The starting design is a 63-residue, three-helix minibinder that sits against a largely aromatic patch of strands and loops on a bacterial DUF2147 domain-containing protein. Every structure and every effect on binding described here is predicted by computation, not measured.

Target sequence: MNKNTLLYILLLAPVWAFGQSGITGTWKTIDDETGEAKSIVDIYERNGNFYGKIVKLFRNPGQDPDPICGECPEDDPRYNKKVIGMEIIKDMKREGDKLVGGTVLKPDEGKIYNCKIWIEDGKLKVRGYWGFFYRTQTWLRVE

Starting binder: QSEAEVKQELIDKMLQYASMNLNISPKEYAEFYQQLKDKVAKVNVDEARELLEGVKAMVEAEQ

The two are predicted to dock like this:
Amino acid sequence: MNKNTLLYILLLAPVWAFGQSGITGTWKTIDDETGEAKSIVDIYERNGNFYGKIVKLFRNPGQDPDPICGECPEDDPRYNKKVIGMEIIKDMKREGDKLVGGTVLKPDEGKIYNCKIWIEDGKLKVRGYWGFFYRTQTWLRVE
Amino acid sequence: QSEAEVKQELIDKMLQYASMNLNISPKEYAEFYQQLKDKVAKVNVDEARELLEGVKAMVEAEQ
Repeated sequence: MNKNTLLYILLLAPVWAFGQSGITGTWKTIDDETGEAKSIVDIYERNGNFYGKIVKLFRNPGQDPDPICGECPEDDPRYNKKVIGMEIIKDMKREGDKLVGGTVLKPDEGKIYNCKIWIEDGKLKVRGYWGFFYRTQTWLRVE
Repeated sequence: QSEAEVKQELIDKMLQYASMNLNISPKEYAEFYQQLKDKVAKVNVDEARELLEGVKAMVEAEQ
């Protein structure tokens, strides 16, 4: 391995792998009670808005490994669709260093919450609102 | 009765109404209590009464 090979690695890696501090990317969602990973979500921009797609579920033995959102509202296009591959975060808008104005769906409940998303100490905060009440989840960047 | 005492009574009513009519966990109860305290601290008594009506409407929409 020569000096030029090391330079190429540094140029490629830092731009994409180590410089990414923003909200886009791949995140592991955590069960609040167990501390175990529940899913992997990919967050991305499309036409100036931000979306999040479930790309993996961590299922326990005996659970359906490829569930549908049977609890989704019947008038939602996600009704009875596969949860893996589903956009559960939709229509988020950048406001400073946060995302606001969109929604998050919990597919196991079929409930849609108004959503705010931001980075705090390198972790993703995903806040869902129930009226003015809210709950905040912490998701971890996939390394 | 002081403004602070009226506001605390409104906080207690809002939390009681939510907890009696929704299936909330002890963790959610503590979180919602703190959220109510923070929100009521920023408003006057009349605005706090409007918040109570908002909580009732939210709970009724979940029924």

The binder gathers around the target's Trp130, Gly131, Phe132, Phe133, Tyr134 and Arg135. Helix 2 runs along most of this stretch, helix 3 meets the part from Trp130 to Phe133 and reaches the target's Lys111, and helix 1 and the following loop touch Phe133 and Trp130. Each candidate changes the binder and is compared with the baseline, meaning the best design so far.

The first candidate is Met58Lys in helix 3, where the methionine lies against the target's Trp130, Gly131 and Phe133. Predicted affinity is much higher, and this becomes the baseline. The lysine keeps Trp130 and Gly131 but leaves Phe133. Elsewhere, binder Asn21 reaches Trp130, Ser25 hydrogen-bonds to the target's Glu33, and Phe32 meets Arg135. That arginine loses both a repulsive neighbour, binder Lys27, and a salt bridge to binder Glu31. The benefit may come from this wider resettling, since the lysine forms no salt bridge with the target.

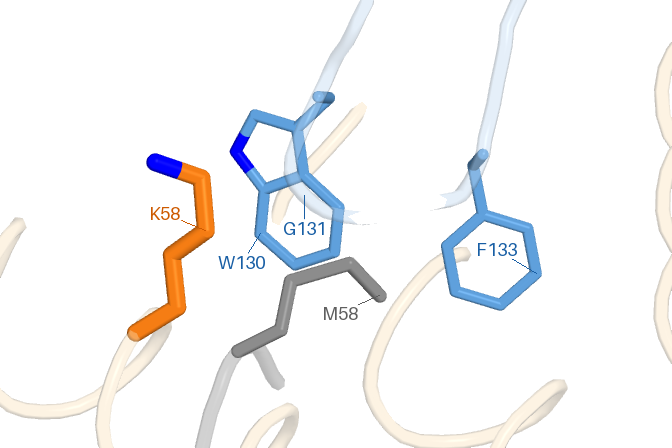
Met58Lys with the old side chain in gray, the new one in orange, and the target's Trp130, Gly131 and Phe133 in blue. Dashes in these pictures mark polar contacts in a single prediction; the text goes by what most predictions agree on, which may be fewer bonds.

Lys58Leu puts a branched hydrophobic residue where the lysine touches the target's Trp130 and Gly131. Computed binding goes down. Leucine holds both contacts and adds Phe133, but binder Ala18, Asn21 and Phe32 each lose a contact, despite some gains elsewhere. More hydrophobic contact at this position seems to come at the expense of other residues' fit.

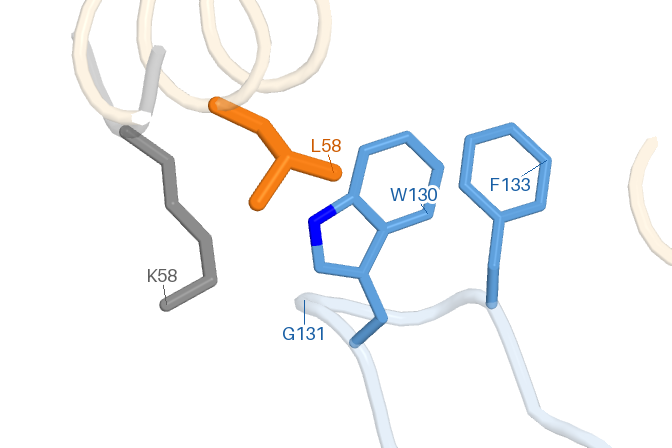
Lys58Leu beside the target's Trp130, Gly131 and Phe133.

Lys58Tyr offers the same two target residues, Trp130 and Gly131, an aromatic ring. The predicted effect is strongly negative, so lysine stays. The model cannot place this binder reliably, perhaps because a rigid ring does not fit where a flexible chain does.

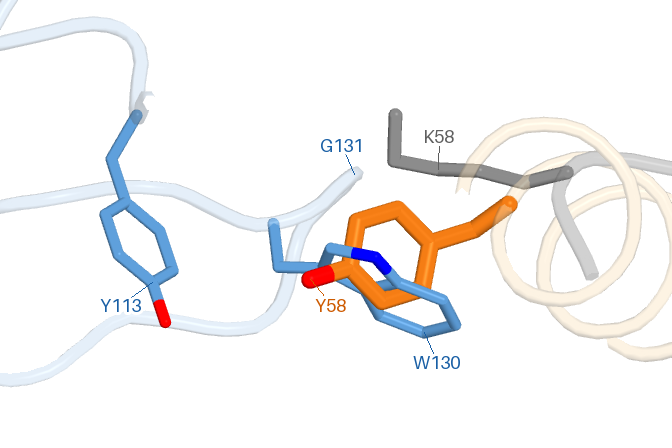
Lys58Tyr laid onto the baseline pose, with the target's Tyr113, Trp130 and Gly131.

In the loop after helix 1, Leu22Phe enlarges a residue that rests on the target's Trp130. This is expected to hurt. The phenylalanine touches Tyr113 as well as Trp130, so the contacts alone do not explain the loss.

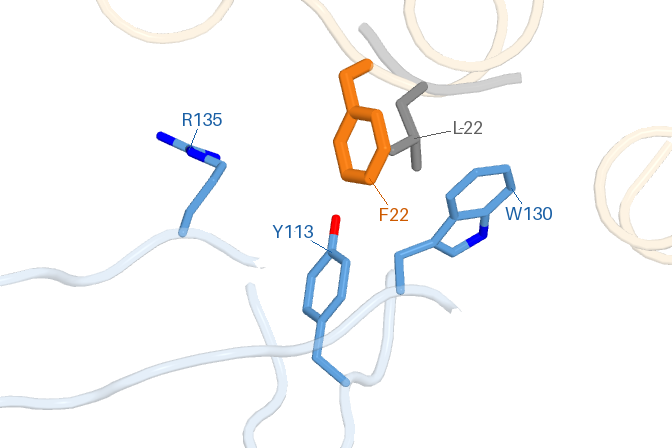
Leu22Phe among the target's Tyr113, Trp130 and Arg135.

Leu36Ala trims a helix 2 side chain that contacts the target's Phe132 and Phe133. Computed binding goes up, and Ala36 joins Lys58 in the baseline. The alanine touches only Phe133, but helix 1 engages more: Met14 and Leu15 reach Phe133, and Tyr17 reaches Trp130. A few contacts from helices 2 and 3 drop out. A plausible reading is that the smaller residue lets the target's Phe133 settle between the helices.

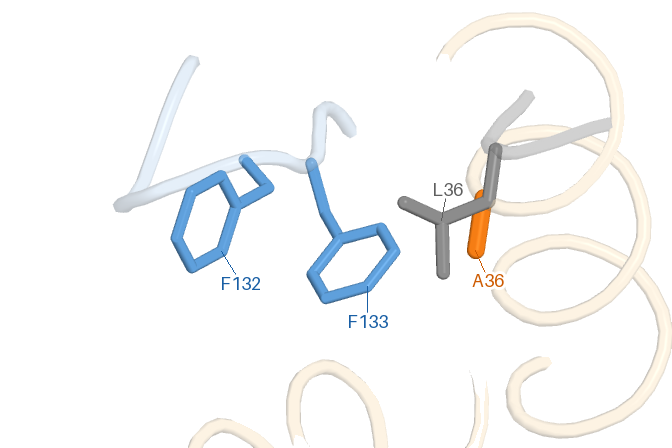
Leu36Ala next to the target's Phe132 and Phe133.

One position earlier, Gln35Leu replaces a glutamine that lies against the target's Phe133 and Tyr134 and hydrogen-bonds to the Tyr134 backbone. By the model, this candidate is far less likely to bind, and no dependable pose emerges. Leucine is similar in size but has no side-chain amide, which suggests that the hydrogen bond matters.

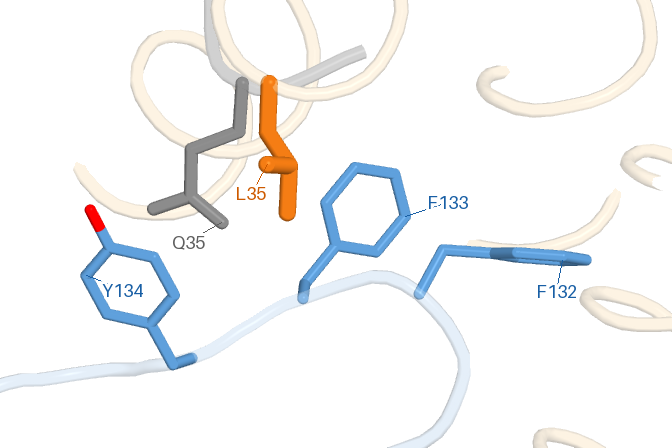
Gln35Leu overlaid on the baseline pose, near the target's Phe132, Phe133 and Tyr134.

Met14Ile alters a helix 1 residue that touches the target's Phe132 and Phe133. Predicted affinity is essentially unchanged, and the baseline keeps methionine. Isoleucine contacts only Phe133, while binder Leu51 picks up Phe132 and several other contacts come and go. The gains and losses appear to cancel.

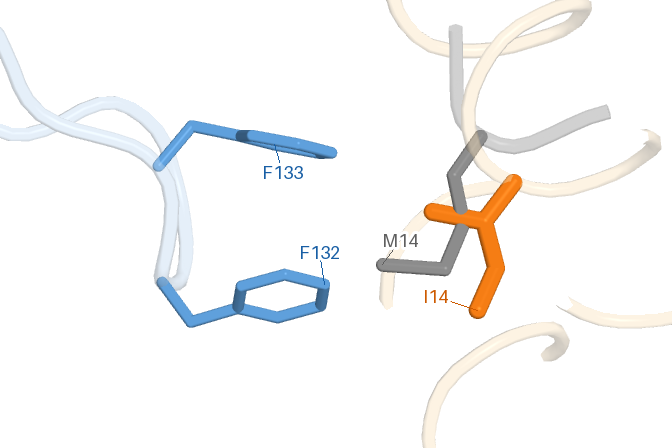
Met14Ile with the target's Phe132 and Phe133.

Back in the loop, Leu22Ala shortens the leucine that sits on the target's Trp130. Computed binding drops sharply. Alanine still touches the tryptophan, but neighbouring Asn23 loses its backbone hydrogen bond to the target's Arg135, and binder Tyr17 and Lys39 lose contacts too. The leucine's bulk probably helps hold the loop in position.

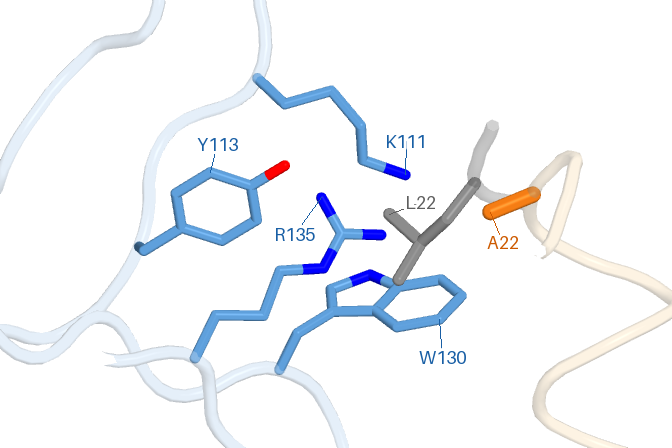
Leu22Ala amid the target's Lys111, Tyr113, Trp130 and Arg135.

Leu22Met swaps that same leucine on Trp130 for an unbranched chain of similar size. The predicted effect is negative, although methionine keeps the contact and nothing else evidently shifts. Taken with phenylalanine and alanine, this suggests that the site prefers leucine's particular shape as well as its volume.

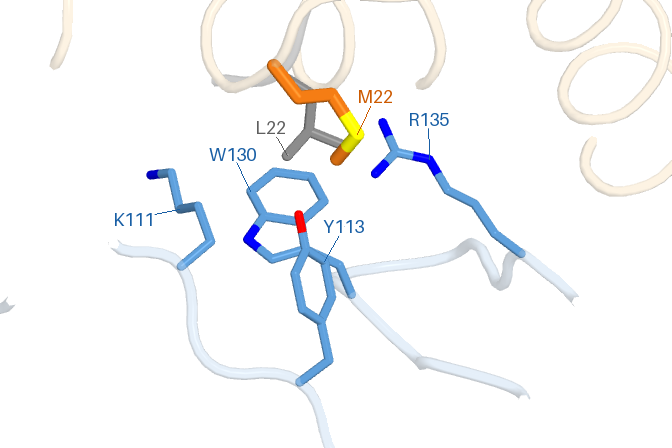
Leu22Met with the target's Lys111, Tyr113, Trp130 and Arg135.

Gln35Lys puts a positive charge in place of the amide that bonds to the target's Tyr134 backbone, beside Phe133. Predicted affinity is much lower. Lysine still leans on Tyr134 but loses the hydrogen bond and the Phe133 contact. Since neither a hydrophobic nor a charged residue stands in for glutamine, the amide's hydrogen-bonding geometry is the likely requirement.

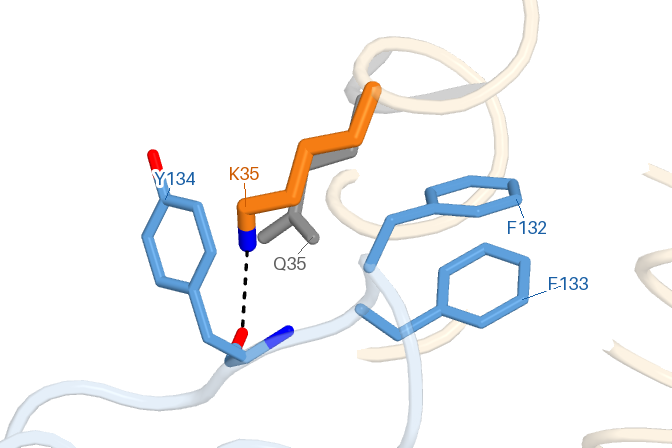
Gln35Lys alongside the target's Phe132, Phe133 and Tyr134.

Ile24Asp changes a loop residue that only grazes the target's Arg135. The substitution is expected to hurt badly, and the model finds no convincing placement for the binder. An acid near an arginine looks attractive, but the isoleucine may be supporting the binder's own loop, a job for which a short, charged side chain is poorly suited.

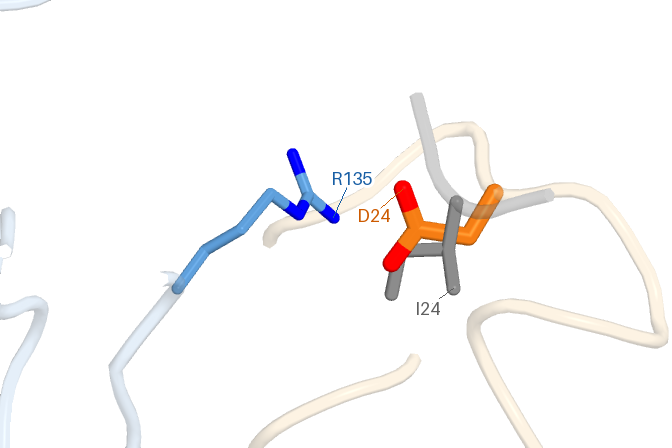
Ile24Asp superimposed on the baseline pose, with the target's Arg135.

Near the end of helix 1, Asn21Ile replaces a polar residue lying against the target's Trp130. The predicted effect is positive, so Ile21 is carried forward with Ala36 and Lys58. Isoleucine keeps the contact, and its hydrocarbon surface probably suits the indole ring better. Binder Ala18 also gains Trp130, Glu28 lies against Arg135 again and Ala36 reaches Phe132, while Met14, Tyr17 and Gln35 each give up a contact.

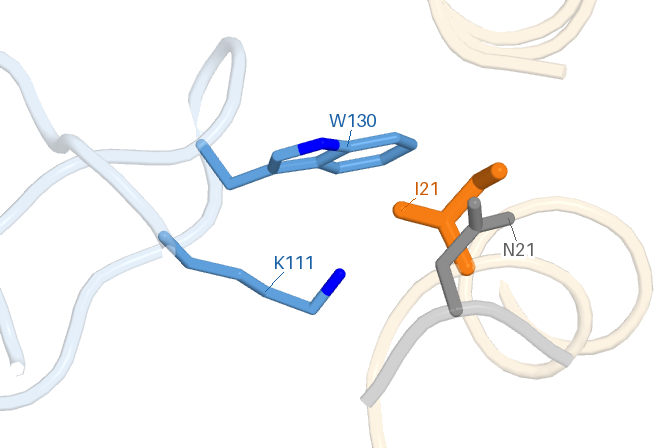
Asn21Ile near the target's Lys111 and Trp130.

Ala36Ile adds bulk to the helix 2 alanine, which now touches the target's Phe132 and Phe133. The model rates this candidate less likely to bind. Isoleucine retains only Phe133, and in helix 1 Leu15 comes off Phe133 and Ala18 off Trp130. As with leucine here, a larger side chain seems to keep helix 1 from closing on the target.

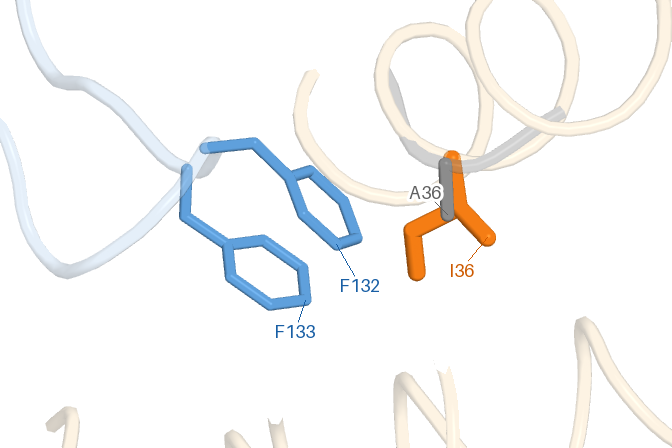
Ala36Ile beside the target's Phe132 and Phe133.

Ile24Leu moves the branch point of the loop residue that brushes the target's Arg135. Computed binding stays about level, and isoleucine remains in the baseline. Leucine makes equally little contact, while binder Asn23 loses its backbone hydrogen bond and Ala18 leaves Phe133. Set against aspartate, this suggests that hydrophobic character matters more here than exact shape.

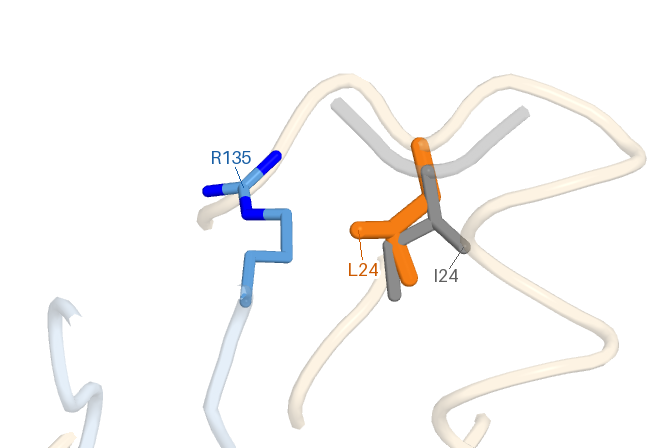
Ile24Leu and the target's Arg135.

Phe32Leu removes a helix 2 ring that rests against the target's Phe133 and Arg135. Predicted affinity falls steeply, with no pose certain enough to read contacts from. A flat aromatic face can pair with both another ring and an arginine's guanidinium group, and the smaller leucine probably cannot fill that double role.

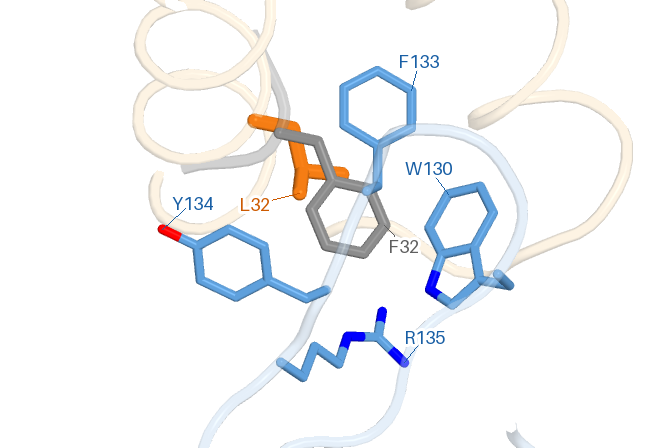
Phe32Leu placed on the baseline pose, with the target's Trp130, Phe133, Tyr134 and Arg135.

In helix 3, Leu51Glu puts an acid where leucine touches the target's Phe132. Computed binding goes down. The glutamate makes no lasting contact with the target, and binder Ala36 also loses Phe132, while Ala18 and Val55 lose Trp130. The likely cost is poorer hydrophobic cover for these rings.

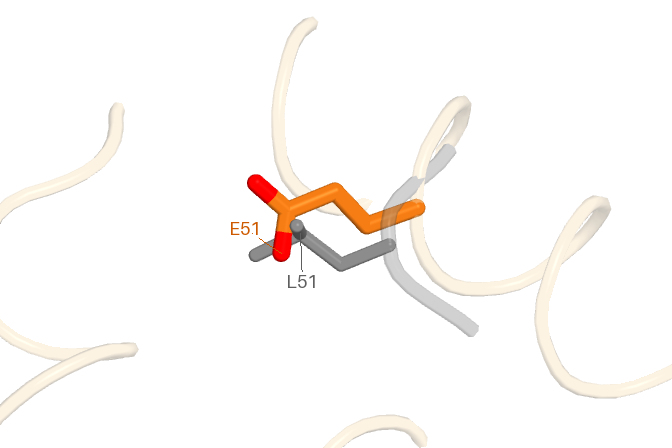
Leu51Glu with the baseline binder laid onto the new pose and no target residue near enough to draw.

Glu28Arg reverses the charge of a helix 2 residue that lies along the target's Arg135 and forms a salt bridge with it. The predicted effect is large and negative. The new arginine makes its own salt bridge to the target's Glu33 but remains close to Arg135, and binder Asn23 loses its backbone hydrogen bond there. Binder Ala36 and Leu51 also leave Phe132. The new pairing apparently cannot make up for turning an attraction into a repulsion.

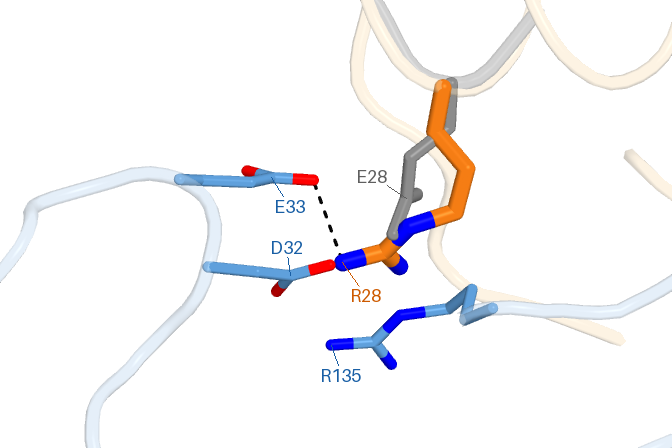
Glu28Arg among the target's Asp32, Glu33 and Arg135.

The best design of the series is Asn21Ile/Leu36Ala/Met58Lys, with a confidently modelled interface and much higher predicted affinity than the start.

Final binder: QSEAEVKQELIDKMLQYASMILNISPKEYAEFYQQAKDKVAKVNVDEARELLEGVKAKVEAEQ

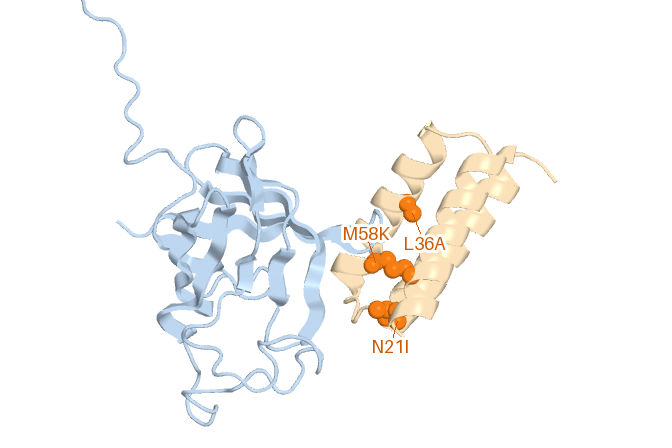
The whole final complex, with the target in pale blue, the binder in pale orange and the Asn21Ile/Leu36Ala/Met58Lys side chains as orange spheres.

For this target, the predictions favor closely fitted hydrophobic cover over Trp130, Phe132 and Phe133. On the binder, Ile21 and Leu22 meet Trp130 along with Ala18, Val55 and Val59, while Met14, Leu15 and Leu51 help enclose the two phenylalanines. Position 32 does better with an aromatic ring, position 36 with a small side chain, and position 58 with lysine than with methionine, leucine or tyrosine. Position 24 appears to need a hydrophobic residue even though it hardly meets the target.

Around that core, the predictions favor specific polar partners: binder Gln35 for the target's Tyr134 backbone and Glu28 for Arg135. The hydrogen bonds from binder Asn23 to Arg135 and Glu62 to Trp130 are also modelled, though neither position is varied. The changes to avoid are a positive charge at 28, an acid at 24 or 51, extra bulk at 36, a different shape at 22, and loss of the ring at 32 or the amide at 35.